# Reading a nanobody interface on 5'-deoxynucleotidase, one substitution at a time

The target is a bacterial 5'-deoxynucleotidase, and the binder is a nanobody.

Target sequence: MKMSHFFAYMSRMKLIQRWGLMRNSHPENIQEHSLQVAMIAHGIAVIKNQMFNGQIIPERVAMLALFHDASEVITGDLATPIKYFNPEIKKAFQEIETVANHRLHKMLPEPLQDQYQAYFFPKQEDDQYWMIIKIADKISAYLKCLEELKVGNEEFKQAEKAILKDIRQYNLPEVEYFMDTYIPSFSLTLDELN

Starting nanobody sequence: QVQLQESGGGLVQAGGSLRLSCTASGRTLSNVPMGWFRQAPGKEREFVATVTGIESLTDYADSVKGRFTISRDNAKNTVYLQMNSLKPEDTAVYYCAAMGSSKGVAGGVLAYWGQGTQVTVSS

Every structure and every binding outcome described here was computed by a model; none was measured in a laboratory.

## T50S and D59L

The first candidate changes T to S at position 50 and D to L at position 59, both in CDR2. It scores below the starting design, which remains the current lead. In the lead, T50 packs against the target's I89 and F93, while D59 lies against A92 and I96 with its negative charge near that of E95. The new S50 only grazes I96. L59 keeps the A92 and I96 contacts, adds E95 and removes the like charge. Serine's smaller side chain may cost packing at position 50, but the pair was tried together, so neither substitution can be blamed alone.

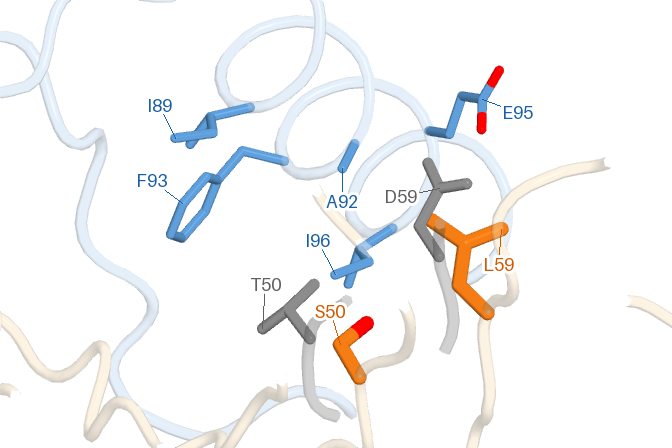
Close-up of T50S and D59L, with the old side chains in gray, the new ones in orange and the target's I89, A92, F93, E95 and I96 in blue. Throughout, dashed lines are the polar contacts of just the one model drawn; the text follows the consensus of the predictions, so the two can differ.

## Y112R

This candidate replaces Y with R at position 112, near the end of CDR3. It scores above the starting design and becomes the current lead. Both side chains pack on the target's L21, the tyrosine with its ring and the arginine with the carbon chain that carries its charge. Elsewhere, the binder's I54 gains contact with T75, while S102 loses its packing on W19. No acidic partner appears for the new positive charge, and these small shifts don't explain the gain.

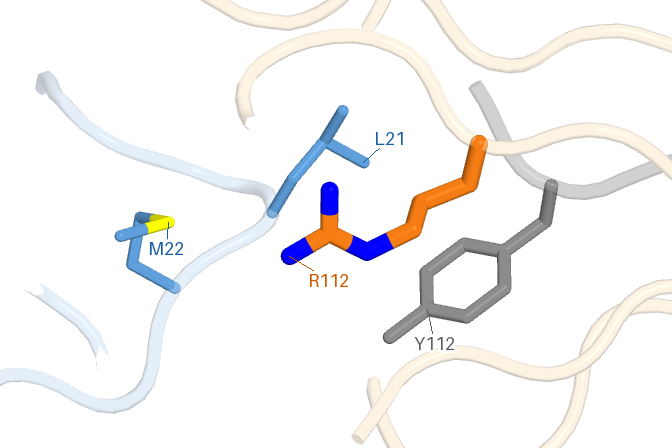
Close-up of Y112R beside the target's L21 and M22.

## T52Y and D59E

Two CDR2 positions change here: T to Y at 52 and D to E at 59. The candidate falls far below the current lead, which stays in place. In the lead, T52 packs on the target's T75 and I96, and D59 sits against A92 and I96, close to the like-charged E95. For the new pair, the model finds no placement it can trust, so there are no new contacts to interpret. Glutamate does keep the negative charge near E95, and tyrosine is much bulkier than threonine. Either could be unwelcome, but the result doesn't separate them.

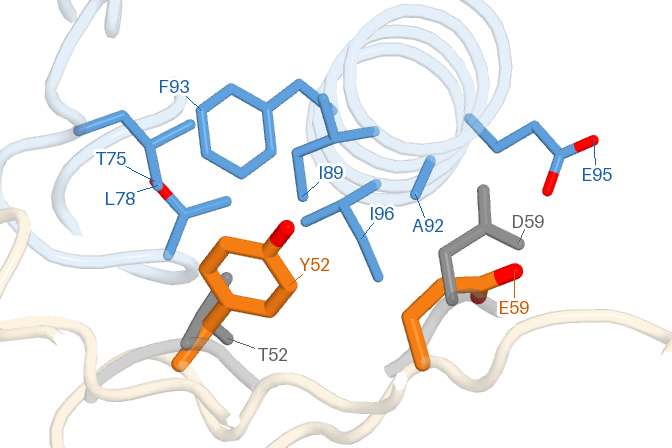
Close-up of T52Y and D59E with the target's T75, L78, I89, A92, F93, E95 and I96.

## T50S

Now T to S at position 50 is tested by itself, and the candidate scores far below the current lead. The lead is unchanged. T50 is a CDR2 residue packed against the target's I89 and F93. Serine keeps the hydroxyl but lacks threonine's methyl group, and the model no longer offers a reliable placement for the complex. A plausible inference is that the missing methyl matters on this nonpolar surface, though without a trusted pose the contacts can't confirm it.

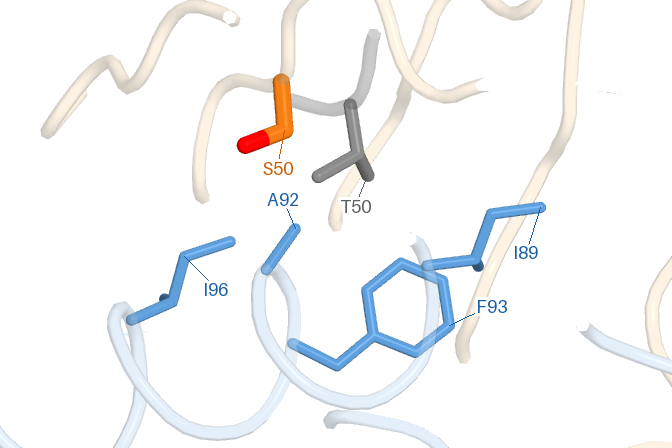
Close-up of T50S near the target's I89, A92, F93 and I96.

## R112W

Position 112 in CDR3 changes from R to W, and the candidate scores below the current lead, so arginine is kept. Tryptophan still packs on the target's L21, just as arginine does. There are even additions nearby: the binder's L57 now reaches A100, and S102 regains its packing on W19. On contacts alone this might look like an improvement. The predicted ranking disagrees, and nothing visible at the interface says why.

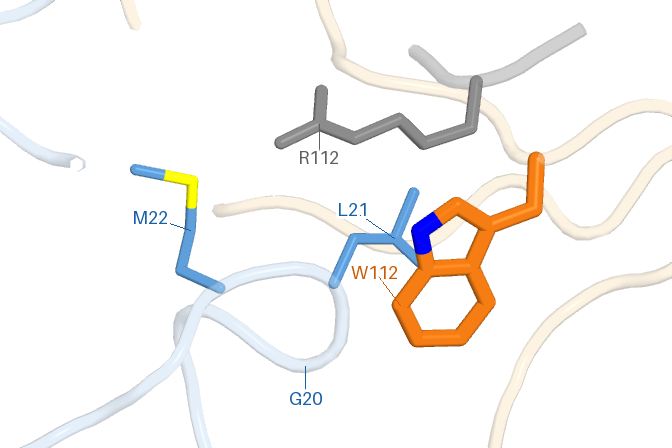
Close-up of R112W around the target's G20, L21 and M22.

## R112I

With I in place of R at position 112, the candidate scores level with the current lead, and the lead is retained. The branched, uncharged isoleucine packs on L21 of the target, as arginine did, and no other contact changes. Since a neutral side chain does about as well here, arginine's charge is probably not essential at this spot. Its carbon chain and isoleucine's seem to serve L21 similarly.

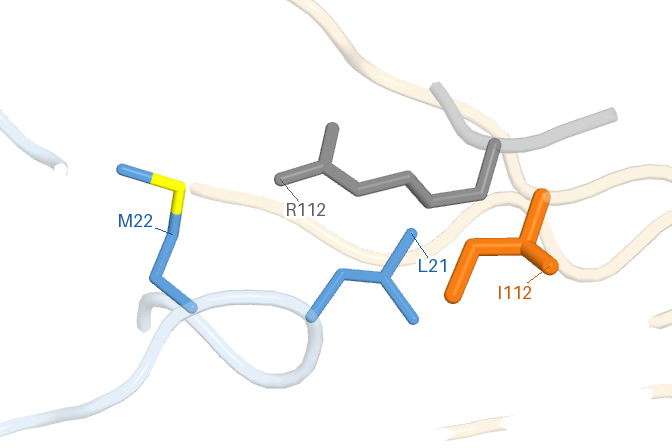
Close-up of R112I against the target's L21 and M22.

## D59Y

Here D becomes Y at position 59 in CDR2. The candidate scores above the current lead and replaces it. The old aspartate packed on the target's A92 and I96 while holding its negative charge close to E95. Tyrosine keeps both packing contacts and also lies against E95, now without a charge of its own. The binder's framework residue E46 no longer sits close to the target's E88 either. Relief from like-charge repulsion, along with a larger packing surface, is a reasonable inference for the gain.

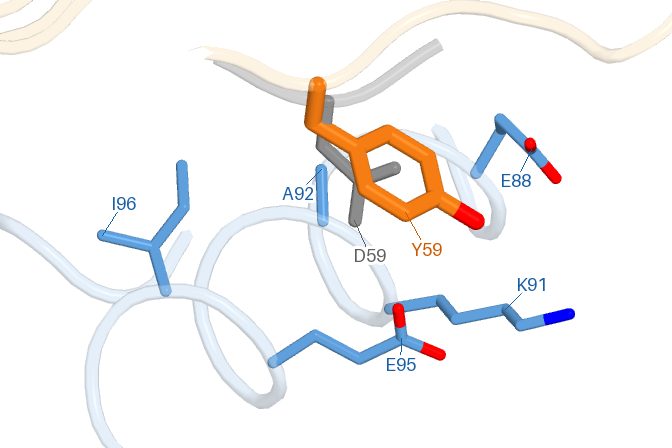
Close-up of D59Y with the target's E88, K91, A92, E95 and I96.

## T50F

Position 50 in CDR2 goes from T to F, and the candidate lands far below the current lead, which stands. In this lead, T50 packs on the target's I89. Phenylalanine touches more, spreading over I89, A92, F93 and I96, and the binder's K103 picks up a salt bridge with E72. The neighbors pay for it: P33 loses F93, T52 loses I96 and M99 loses I89. The likely reading is that the large ring crowds out packing that the surrounding residues had supplied.

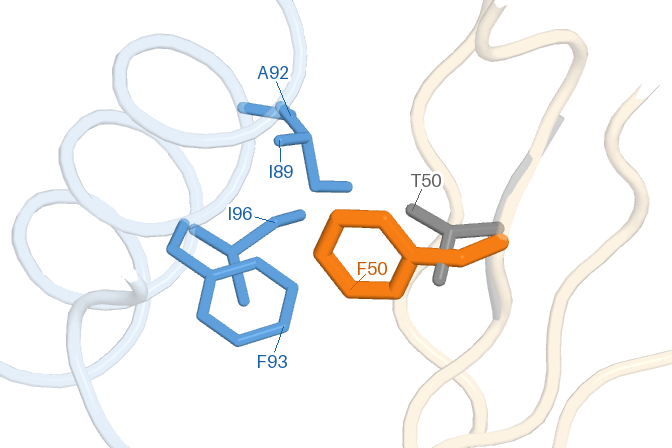
Close-up of T50F against the target's I89, A92, F93 and I96.

## L57Y

This candidate carries L to Y at position 57, in CDR2, and scores below the current lead. L57 remains the choice. Leucine packs on the target's I74, I96 and V99. Tyrosine holds all of these and adds a hydrogen bond to R103. Farther away, the binder's V109 gains I82 while L110 gives up P81. The extra hydrogen bond evidently doesn't secure a better prediction; the bulk or polarity of tyrosine may be a poor match for this greasy patch.

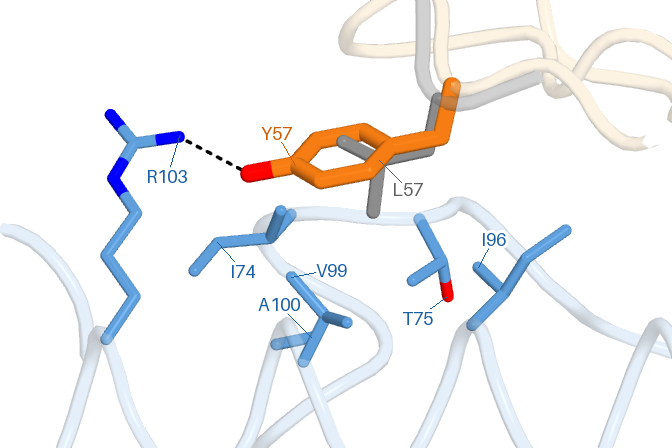
Close-up of L57Y with the target's I74, T75, I96, V99, A100 and R103.

## S101G

S to G at position 101, in CDR3, leaves the candidate scoring level with the current lead, which is not replaced. The serine makes only light contact with the target's R18, W19, G20, D77 and A79. Glycine is similarly light, losing R18 and meeting L78 instead, and the binder's V105 gains packing on I163. With so little resting on the serine side chain in this pose, its removal would be expected to matter little.

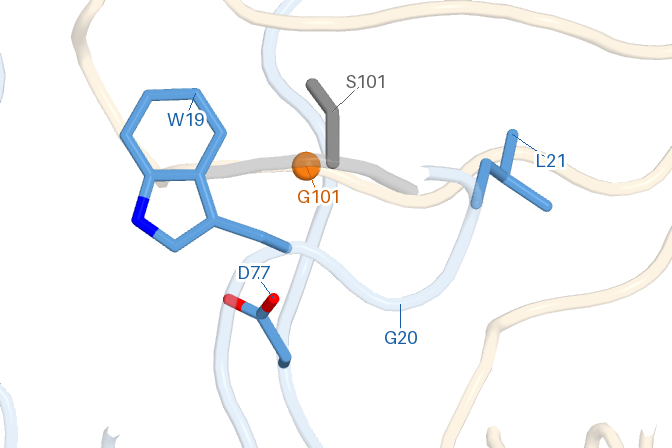
Close-up of S101G by the target's W19, G20, L21 and D77.

## T50L and L57V

Two CDR2 substitutions arrive together, T to L at position 50 and L to V at position 57. The candidate scores below the current lead, so neither is carried forward. L50 trades the target's I89 for F93 and I96. V57 keeps I96 and V99 but loses I74, consistent with its shorter side chain. Beyond these positions, K103 gains a salt bridge with E72, P33 loses F93, and the backbone hydrogen bond between the binder's G53 and the target's T75 disappears. How the two substitutions share the loss is unknown.

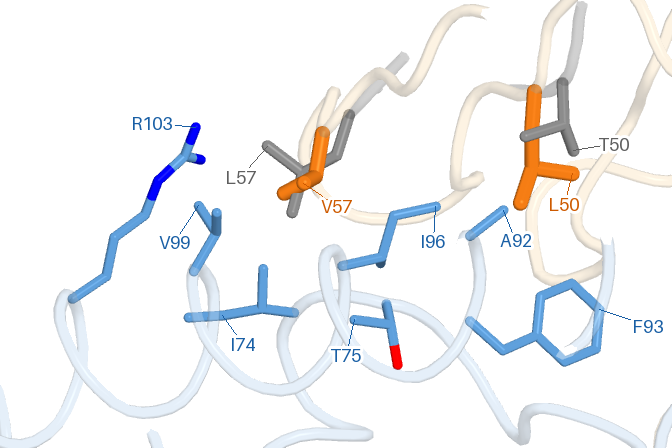
Close-up of T50L and L57V with the target's I74, T75, A92, F93, I96, V99 and R103.

## L57H

Changing L to H at position 57 puts the candidate far below the current lead, and the CDR2 leucine stays. Where leucine packs on the target's I74, I96 and V99, histidine only brushes I74 and I96. R27 gains M22 and V105 gains I163, but L110 loses P81. The simplest inference is that a polar ring is a weak substitute for an aliphatic side chain among these nonpolar residues.

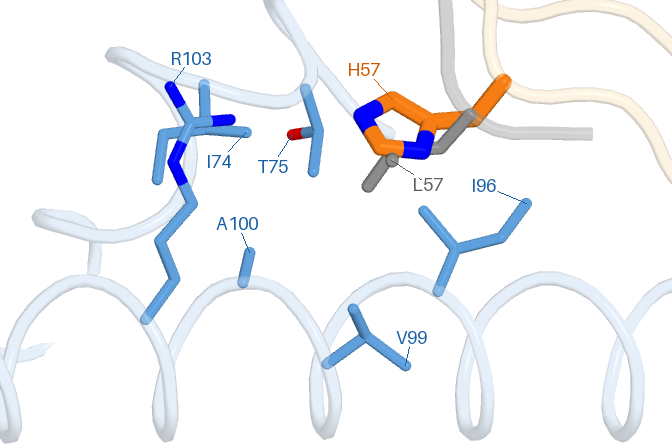
Close-up of L57H near the target's I74, T75, I96, V99, A100 and R103.

## R27E

In CDR1, R becomes E at position 27, reversing the charge. The candidate scores about the same as the current lead, which is kept. The arginine side chain hydrogen-bonds to the backbone of the target's G20 and M22; glutamate merely touches G20. Meanwhile, the side chain of the binder's N31 gains a hydrogen bond to the backbone of Q17. That new bond may offset some of the loss, which would fit the even result.

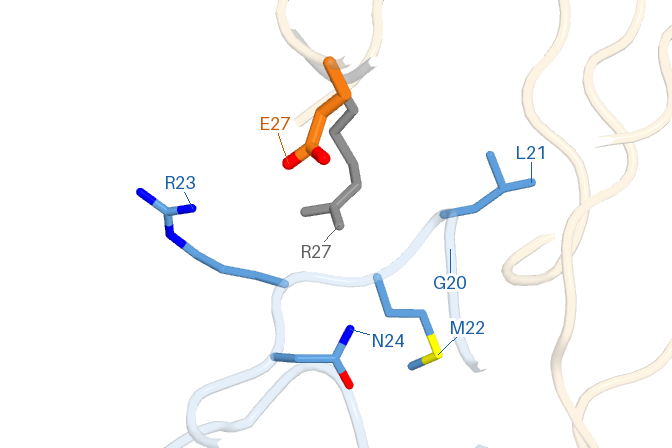
Close-up of R27E with the target's G20, L21, M22, R23 and N24.

## L57S

Position 57 in CDR2 is tried once more, this time with L to S. The candidate scores far below the current lead, and leucine holds its place. Serine has no lasting contact with the target, so the packing on I74, I96 and V99 is gone. P33 also loses F93, and L110 swaps P81 for M22. A short, polar side chain probably can't fill the space that leucine occupied.

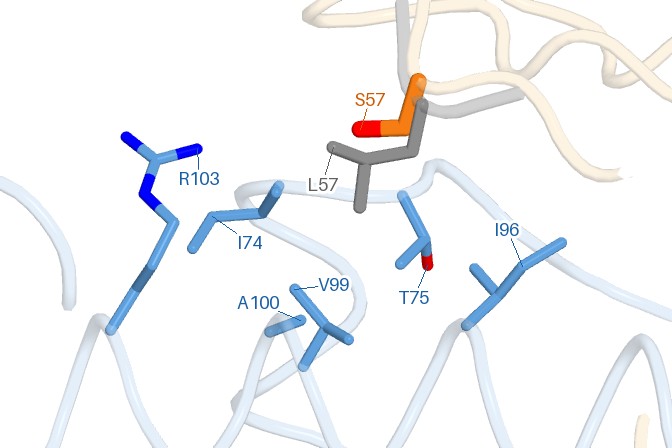
Close-up of L57S by the target's I74, T75, I96, V99, A100 and R103.

## P33Q

At position 33 in CDR1, P gives way to Q, and the candidate scores below the current lead. The lead keeps its proline, which packs on the target's L78 and F93. Glutamine holds on to F93 but loses L78, and the binder's M99 drops its contact with I89. Placing a polar amide against this nonpolar surface is a likely handicap.

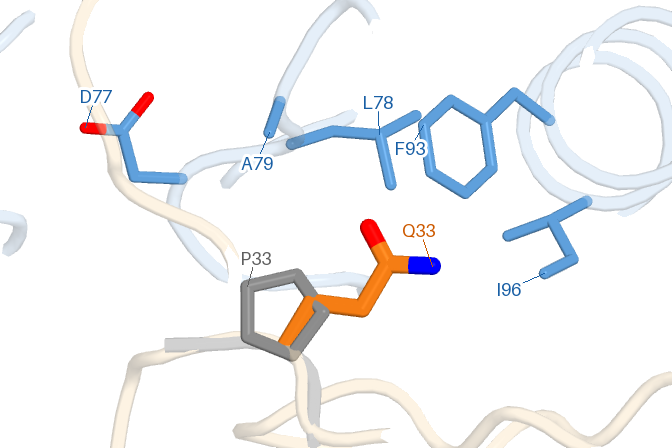
Close-up of P33Q with the target's D77, L78, A79, F93 and I96.

## S102G and K103G

Neighboring CDR3 residues both become glycine: S to G at position 102 and K to G at 103. The candidate scores above the current lead and takes its place. S102 had packed on the target's W19, and K103 had formed salt bridges with D69 and E97. G102 now only skims W19 and M22, while the backbone of G103 hydrogen-bonds to the backbone of A159. V105 gains I82 and Y84, V109 gains A79, and L110 loses P81. Perhaps the smaller residues let the loop settle differently, but the pair can't be split into separate contributions.

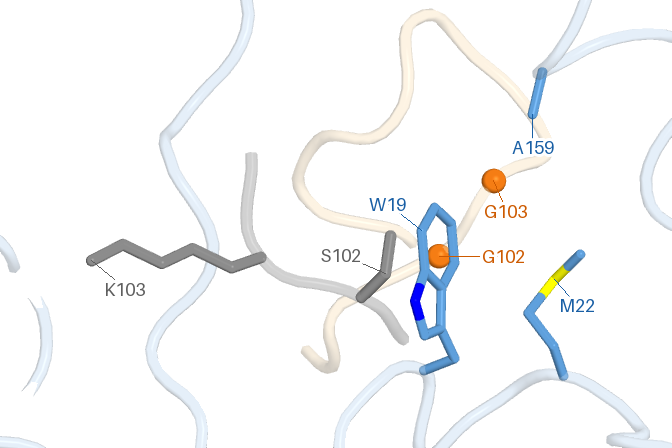
Close-up of S102G and K103G, with the old binder laid onto the new pose and the target's W19, M22 and A159 shown.

## The final design

The last candidate is the overall best, predicted to be far better than the starting design. It carries D59Y, S102G, K103G and Y112R, and the model is confident in its interface.

Final nanobody sequence: QVQLQESGGGLVQAGGSLRLSCTASGRTLSNVPMGWFRQAPGKEREFVATVTGIESLTYYADSVKGRFTISRDNAKNTVYLQMNSLKPEDTAVYYCAAMGSGGGVAGGVLARWGQGTQVTVSS

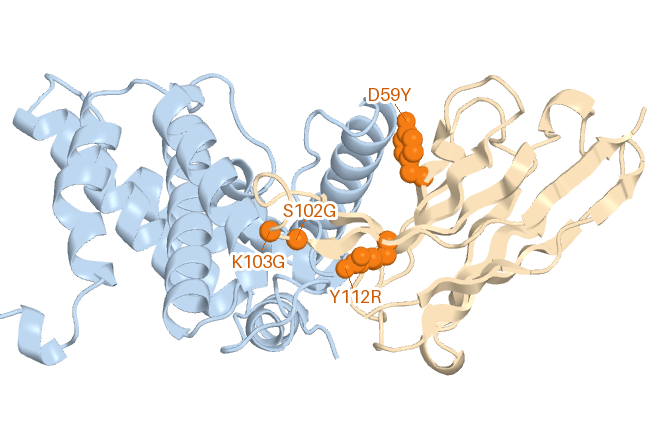
The whole final complex, with the target in pale blue, the binder in pale orange and the side chains that differ from the start as orange spheres.

## What this target wants from a binder

The predictions favor a CDR2 that lays nonpolar side chains along the target's I74, I96 and V99. Leucine at position 57 is the clearest case: tyrosine, histidine and serine all score lower, and valine does too, though only alongside T50L. Position 50 favors threonine. Serine alone and phenylalanine alone both fall far behind, so avoid trimming it or filling the space with a large ring.

At position 59, near the acidic E95, the predictions favor neutral, aromatic tyrosine over aspartate. Leucine and glutamate were tried only in losing pairs, so their own effects remain open. Proline at 33 is favored over glutamine against L78 and F93.

In CDR3, glycines at 102 and 103 are favored as a pair, even at the cost of salt bridges. At 112, arginine and isoleucine do about equally well and arginine outranks both tyrosine and tryptophan, for reasons the contacts don't reveal. Positions 27 and 101 tolerate the single changes tried.

Some of the final interface was never tested by substitution. E55 forms a salt bridge with R103 and a hydrogen bond to Y9, and I54 packs among I16, I74, T75 and G76. Keeping both is a cautious choice, not a demonstrated need. More broadly, an added contact is no guarantee of a better prediction: T50F and L57Y both gain contacts and still lose ground.